Nanobody design against a HicB family antitoxin

The surface this nanobody covers is a run of β-strands with neighbouring helices and loops, where aromatic and aliphatic side chains lie among several acidic ones. It belongs to a type II toxin-antitoxin system HicB family antitoxin from Cytophagales, and the sequence used may be a single domain of the protein. Every structure and outcome here is a computational prediction, and none comes from an experiment.

Target sequence: MRPTLKASGNIQSGGNQANFENIPIFVLQEGNAIIYYSPVFDLSGYGNTENEARESLKVAIEEFFRYTMNKKTLEAELSRLGWTKLKRKKKFVQLAMTDMIKNHAYLSEIINEYDFRKQTMPVAIPA

Starting nanobody: QVQLQESGGGLVQPGGSLRLSCAASGTTFRFAPMGWYRQAPGKERELVASIMGLRRTYYAESVEGRFTISRDNVKNTLYLQMNSLKPEDTAMYYCRDGHSNSWGQGTQVTVSS

In silico complex, binder last:
């Protein structure tokens, strides 16, 4: 069995550039809307189509990065969201989704309450 | 279509408490980023508190420790508990649904002796 890929990323250019990969997403419906929810940022996007919801989430994540970069709070906020900074580099990693579900009752509620699919996406924030 | 209706405002003495409510319909309520904003006469509307995602909350520095935002997903209602109110908290308070960029009509909070 292959191990579950973890979300990870780097912060560069004095804290003004970021590249993150394997960002986990739950795809589900609430009412007539499609929801893209990412637990590693605790952010959601929505739309009438999956493309709209994905772009909505991408925008929310970009705003989170820009806001926290401008306030110089990005690393603190990532730590509060459960990201761990690896030594020697500004590289961040998150728990595998299976471990996140074990550690967070609210994620178990989502899984039990909604019909959902899983996806991943990259995030790139240029300087 | 999203409809938001605020209530619970009023006149209160300094040091007092109020609880604002925002009843929501037509929204993705549980996942909607929702917030409370306020606008005093002659000032720009400012964010007071928000819920983003499922757990993440934010508070303006001026209200942190005194105000608490929460939501009831069964009633589709957003709350703002305001304690230790000061005259500087006097403003029209608005509820906002970040998914639709919809606003309520507002509820007035007046803090004076």

Residues are numbered sequentially along each chain, without an antibody numbering scheme. In the starting model, the binder's CDR1 places Thr28 against target Glu30 and Ile35, Arg30 beside target Glu109 and Glu113, and Phe31 among target Leu28, Ile35, Tyr37, Ile110 and Tyr114. In CDR2, Leu54, Arg55 and Arg56 form backbone hydrogen bonds with target Asp42, and Arg56 also pairs with target Glu77. In CDR3, His99 and Ser100 meet target Tyr46. Each variant makes one swap in the incumbent, the best design so far, and is compared with it.

1. Swapping His99 to Phe in CDR3 improves the modelled interface. The histidine hydrogen bonds to target Ser44 and rests against Tyr46, with which it also has a backbone hydrogen bond. The phenylalanine lies along target Ser44, Gly45 and Tyr46 without those bonds. Elsewhere, binder Phe31 loses its backbone bond to target Ser44, and binder Arg55 its bond to target Tyr106. Glycine leaves a strand's surface open, so a flat nonpolar ring may gain more by covering it than the polar contacts provide. This variant becomes the incumbent.

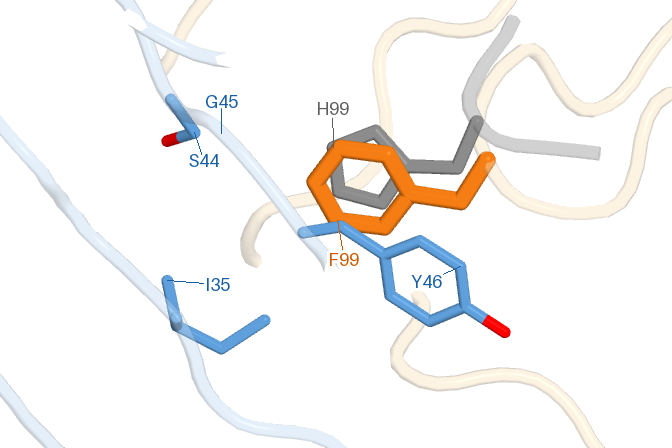
His99 to Phe beside target Ser44, Gly45 and Tyr46, with the old side chain in gray, the new one in orange and target residues in blue. Each close-up shows one of several predicted models, with close polar atoms joined by dashes; some don't hold up in repeat predictions, and the text doesn't count them.

2. Phe99 to Leu is predicted to be deleterious. Leucine keeps the contact with target Tyr46 and reaches Ala33, but leaves Ser44 and Gly45. Binder Phe31 gains a backbone hydrogen bond to target Tyr46 and binder Pro33 settles against the same residue, yet these do not compensate. A branched side chain probably covers the strand less well than a ring does, so Phe99 stays.

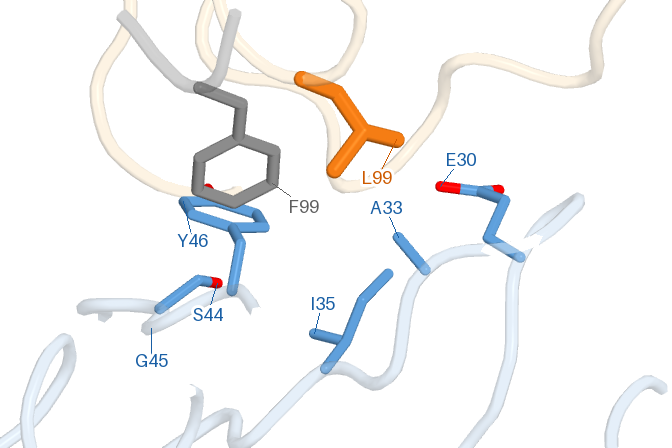
Phe99 to Leu, with target Ala33, Ser44, Gly45 and Tyr46.

3. With Gly53 to Arg in CDR2, the modelled interface deteriorates sharply. The glycine only grazes target Asp42, whereas the arginine leans on Tyr37 and forms a salt bridge with Glu109. Binder Phe31 regains its backbone bond to target Ser44, while binder Thr28 loses touch with target Glu30. These contacts do not account for so large a decline. The loop may need glycine's small size or backbone freedom, and Gly53 is retained.

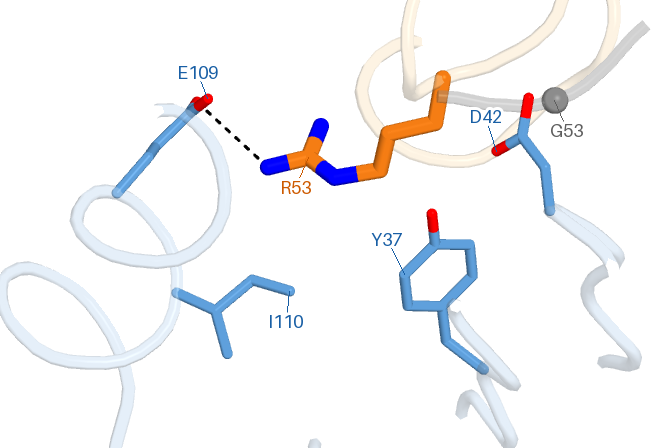
Gly53 to Arg near target Tyr37, Asp42 and Glu109, with the old binder laid onto the new pose.

4. The prediction for Phe99 to Tyr is deleterious. Of the phenylalanine's partners on the target, Ser44, Gly45 and Tyr46, the tyrosine keeps only Tyr46. The added hydroxyl makes the ring longer and more polar, which may stop it from lying as closely along the strand. The incumbent is unchanged.

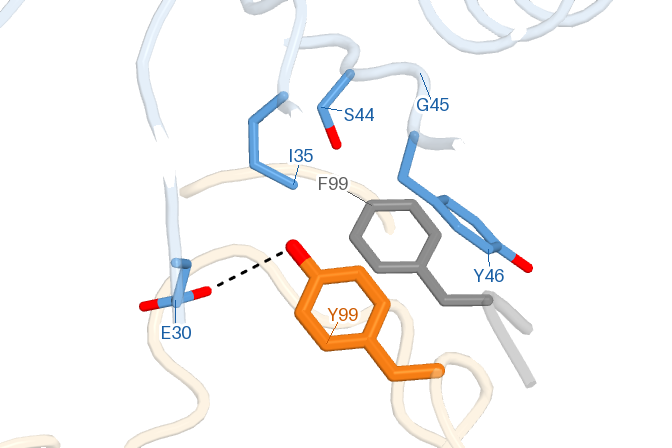
Phe99 to Tyr, with target Ile35, Ser44, Gly45 and Tyr46.

5. Phe31 to Val in CDR1 is predicted to be strongly deleterious. The phenylalanine sits in a hydrophobic cluster that joins target strand residues Leu28, Ile35 and Tyr37 to Ile110 and Tyr114. With valine, the binder has no reliable placement, so new contacts cannot be described. Valine is nonpolar too, but is probably too short to span the cluster. Phe31 is kept.

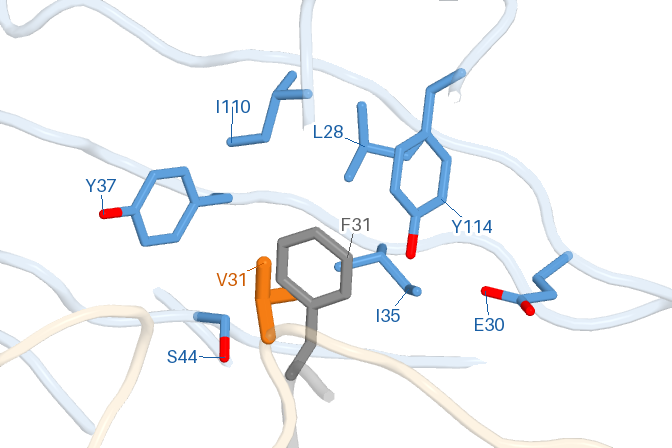
Phe31 to Val among target Leu28, Ile35, Tyr37, Ile110 and Tyr114.

6. After Leu54 to Asn in CDR2, the modelled interface deteriorates severely. The leucine lies against target Tyr37 and Tyr106 while its backbone bonds to Asp42, and the asparagine variant yields no trustworthy complex. The two side chains are similar in size, which suggests that a polar amide is a poor match for these aromatic neighbours. The swap is dropped.

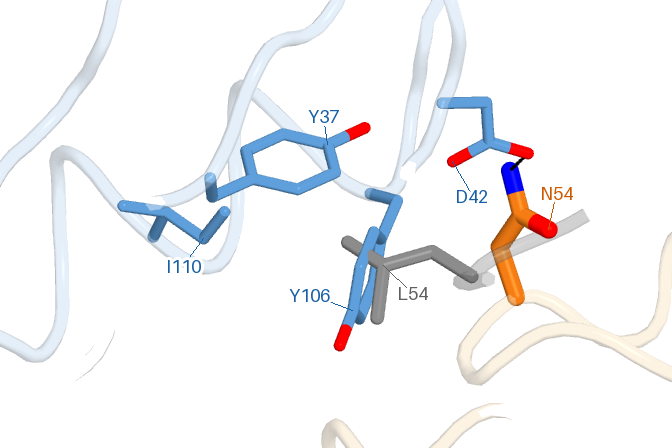
Leu54 to Asn, with target Tyr37, Asp42, Tyr106 and Ile110.

7. Leu54 to Phe is predicted to be beneficial. The ring keeps the leucine's contacts with target Tyr37 and Tyr106, preserves the backbone bond to Asp42, and also reaches Ile110. Next door, binder Arg55 gains a hydrogen bond to the backbone of target Pro39, rests on His104 and recovers its bond to Tyr106. The larger side chain seems to fill the space between strand and helix more fully, and may seat the whole loop better. Phe54 joins Phe99 in the new incumbent.

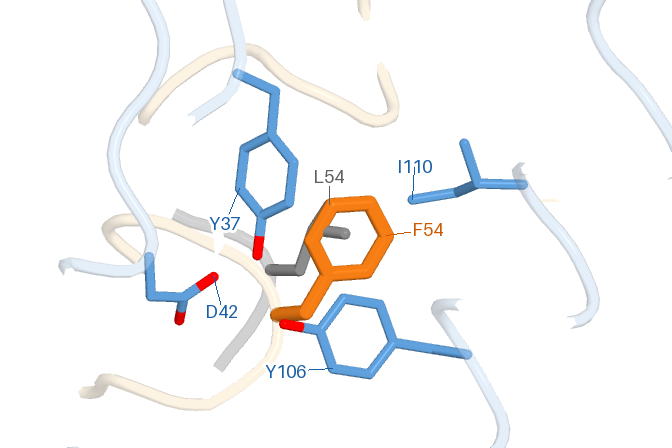
Leu54 to Phe, with target Tyr37, Asp42, Tyr106 and Ile110.

8. Changing Phe31 to Asp makes the modelled interface deteriorate steeply. In place of the ring's contacts with target Leu28, Ile35, Tyr37, Ile110 and Tyr114, there is no dependable binding arrangement. Aspartate removes most of the nonpolar surface and would put a charge in a hydrophobic site, where shedding its water is costly. The incumbent stands.

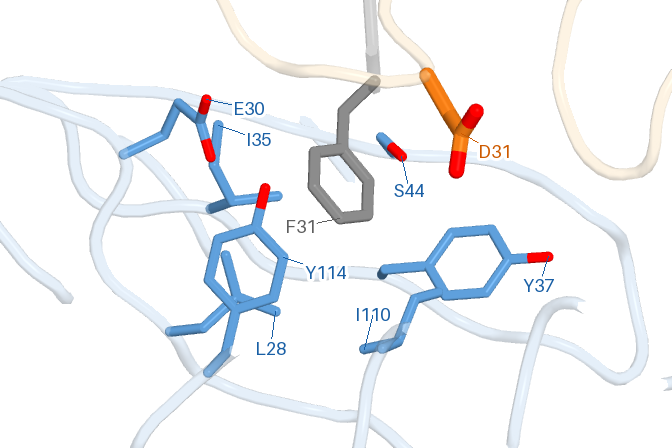
Phe31 to Asp near target Leu28, Ile35, Tyr37, Ile110 and Tyr114, with the variant laid onto the earlier design's pose.

9. Arg55 to Tyr in CDR2 is predicted to be neutral. The arginine hydrogen bonds to target His104, Tyr106 and the backbone of Pro39, and lies against Asp42, His104 and Tyr106. The tyrosine gives up those bonds and contacts Asp42, Leu81 and Tyr106. Both keep the backbone bond to target Asp42. Packing by the ring may offset the lost polar contacts, but with no clear gain, Arg55 remains.

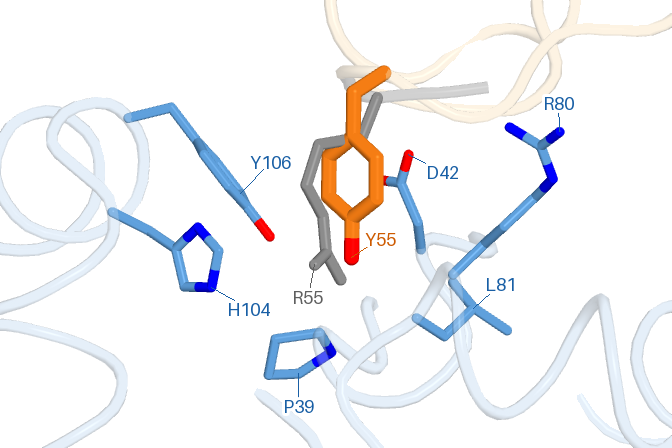
Arg55 to Tyr, with target Pro39, Asp42, Leu81, His104 and Tyr106.

10. The modelled interface is essentially unchanged by Thr27 to Ala in CDR1. Neither side chain makes a lasting contact with the target, so removing the threonine's hydroxyl and methyl groups plausibly costs nothing there. The incumbent keeps Thr27.

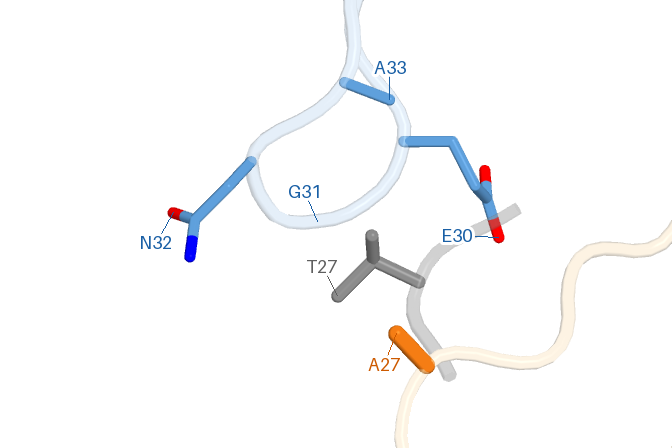
Thr27 to Ala, with target Glu30, Gly31, Asn32 and Ala33.

11. Phe99 to Tyr, now made alongside Phe54, is again predicted to be deleterious. In this incumbent, Phe99 rests on target Ser44 and Tyr46 and has a backbone hydrogen bond with Tyr46. The tyrosine loses that bond and trades packing on Ser44 for a hydrogen bond, while staying against Tyr46. Binder Phe31 gains a backbone bond to target Ser44, and binder Thr28 leaves target Ile35. As with histidine, bonding to Ser44 appears to be worth less than covering it, and Phe99 is retained.

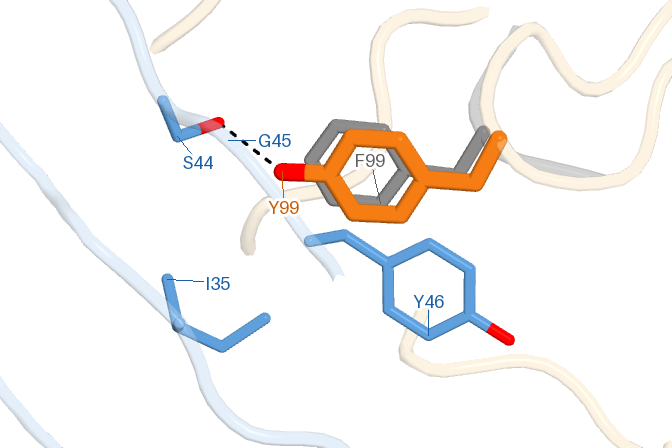
Phe99 to Tyr in the Phe54 background, with target Ser44, Gly45 and Tyr46.

12. For Phe31 to Tyr, the predicted effect is strongly deleterious. Although the aromatic ring is preserved, the binder no longer docks convincingly, where phenylalanine fits among target Leu28, Ile35, Tyr37, Ile110 and Tyr114. The only addition is a hydroxyl, so the site may lack either room or a hydrogen bonding partner for it. The swap is not carried forward.

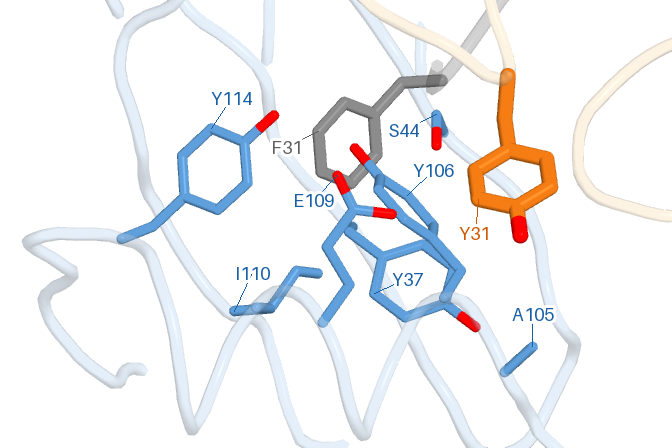
Phe31 to Tyr, with target Tyr37, Tyr106, Glu109, Ile110 and Tyr114.

13. The modelled interface deteriorates greatly with Phe31 to Asn. The phenylalanine's contacts across the target's hydrophobic cluster give way to an uncertain placement of the binder. Asparagine is uncharged, so charge alone is unlikely to explain the aspartate result. Both probably lack the nonpolar bulk this site needs, and Phe31 stays.

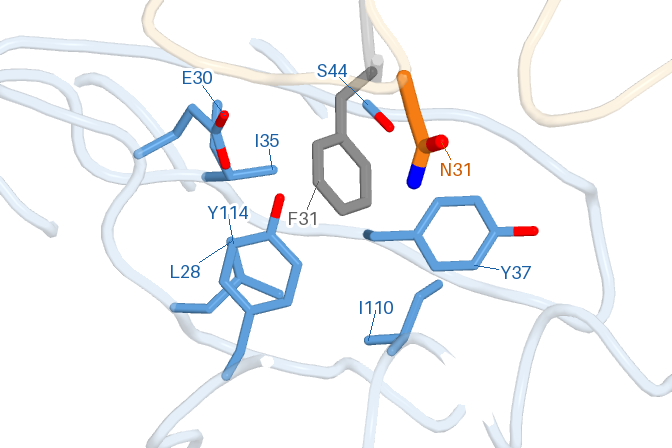
Phe31 to Asn near target Leu28, Ile35, Tyr37, Ile110 and Tyr114, with the variant laid onto the earlier design's pose.

14. With Arg56 to Asn in CDR2, the modelled interface improves. In the incumbent, the arginine lies against target Asp42, Phe64 and Leu81, without the Glu77 salt bridge of the starting model. The asparagine gives up Phe64, keeps the other contacts and the backbone bond to Asp42, and adds a hydrogen bond to the backbone of target Phe41. Around it, binder Met52 meets target Leu43, binder Phe54 meets target Asp42, and binder Tyr58 meets target Tyr67. Binder Thr28 loses target Ile35, and binder Arg55 stops packing against target Tyr106. A short amide that can pair with the target's main chain may let CDR2 sit closer. Asn56 enters the incumbent.

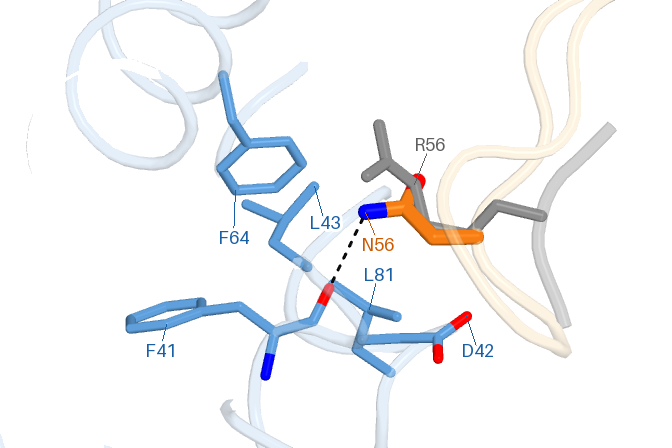
Arg56 to Asn, with target Phe41, Asp42, Leu43, Phe64 and Leu81.

15. Repeating Phe31 to Asn with Asn56 in place is predicted to be strongly deleterious once more. The incumbent's ring still touches target Leu28, Ile35, Tyr37, Ile110 and Tyr114, and without it no credible complex emerges. The added CDR2 contacts apparently cannot make up for this anchor, so the incumbent holds.

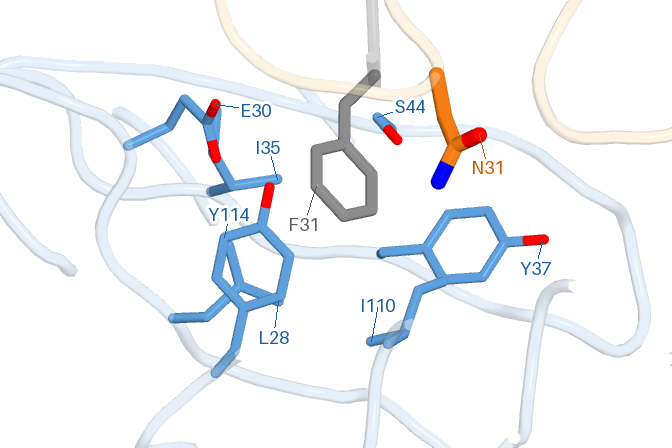
Phe31 to Asn in the Asn56 background near target Leu28, Ile35, Tyr37, Ile110 and Tyr114, with the variant laid onto the earlier design's pose.

16. Phe54 to Met causes the modelled interface to deteriorate. Phenylalanine lies against target Tyr37, Asp42, Tyr106 and Ile110. Methionine keeps the backbone bond to Asp42, but its side chain holds only Tyr106. Although nonpolar, the slender, flexible chain probably cannot bridge strand and helix as the broad ring does. Phe54 is kept.

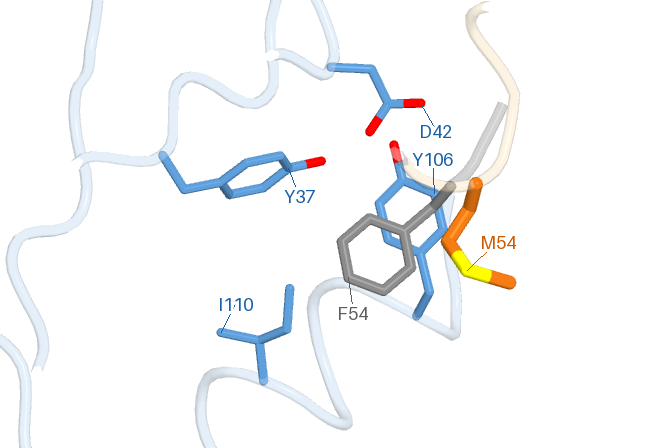
Phe54 to Met, with target Tyr37, Asp42, Tyr106 and Ile110.

The best design overall is variant 14, which carries His99 to Phe, Leu54 to Phe and Arg56 to Asn. Its modelled interface is far better than the starting one and is predicted with confidence.

Final nanobody: QVQLQESGGGLVQPGGSLRLSCAASGTTFRFAPMGWYRQAPGKERELVASIMGFRNTYYAESVEGRFTISRDNVKNTLYLQMNSLKPEDTAMYYCRDGFSNSWGQGTQVTVSS

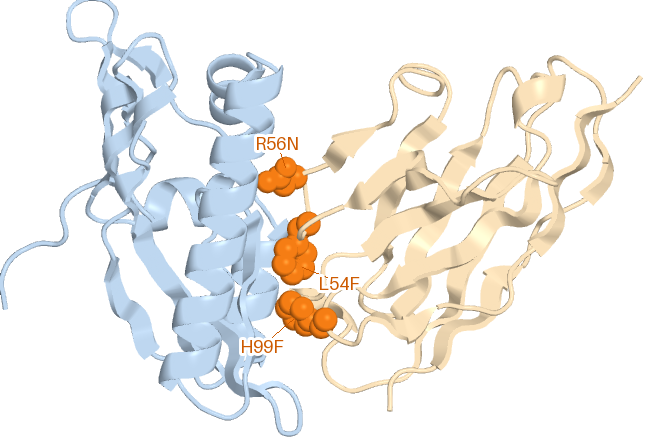
The whole final complex, with the target in pale blue, the binder in pale orange and the side chains that differ from the start as orange spheres.

Against this target, the predictions favor phenylalanine at three binder positions. Phe31 fills the cluster of target Leu28, Ile35, Tyr37, Ile110 and Tyr114, and tolerates none of the replacements tried. Phe54 spans target Tyr37, Tyr106 and Ile110, where it does better than leucine or methionine and where asparagine is strongly disfavored. Phe99 covers the target strand at Ser44 and Tyr46 better than histidine, leucine or tyrosine.

The predictions also favor keeping the backbone hydrogen bonds from binder positions 54 to 56 to target Asp42, with a short amide at 56 that reaches the backbone of target Phe41. Position 55 accepts arginine or tyrosine, and position 27 threonine or alanine. They argue against smaller or more polar side chains at the three phenylalanines, even one added hydroxyl at 31 or 99, and against replacing Gly53 with arginine, despite the salt bridge it offers.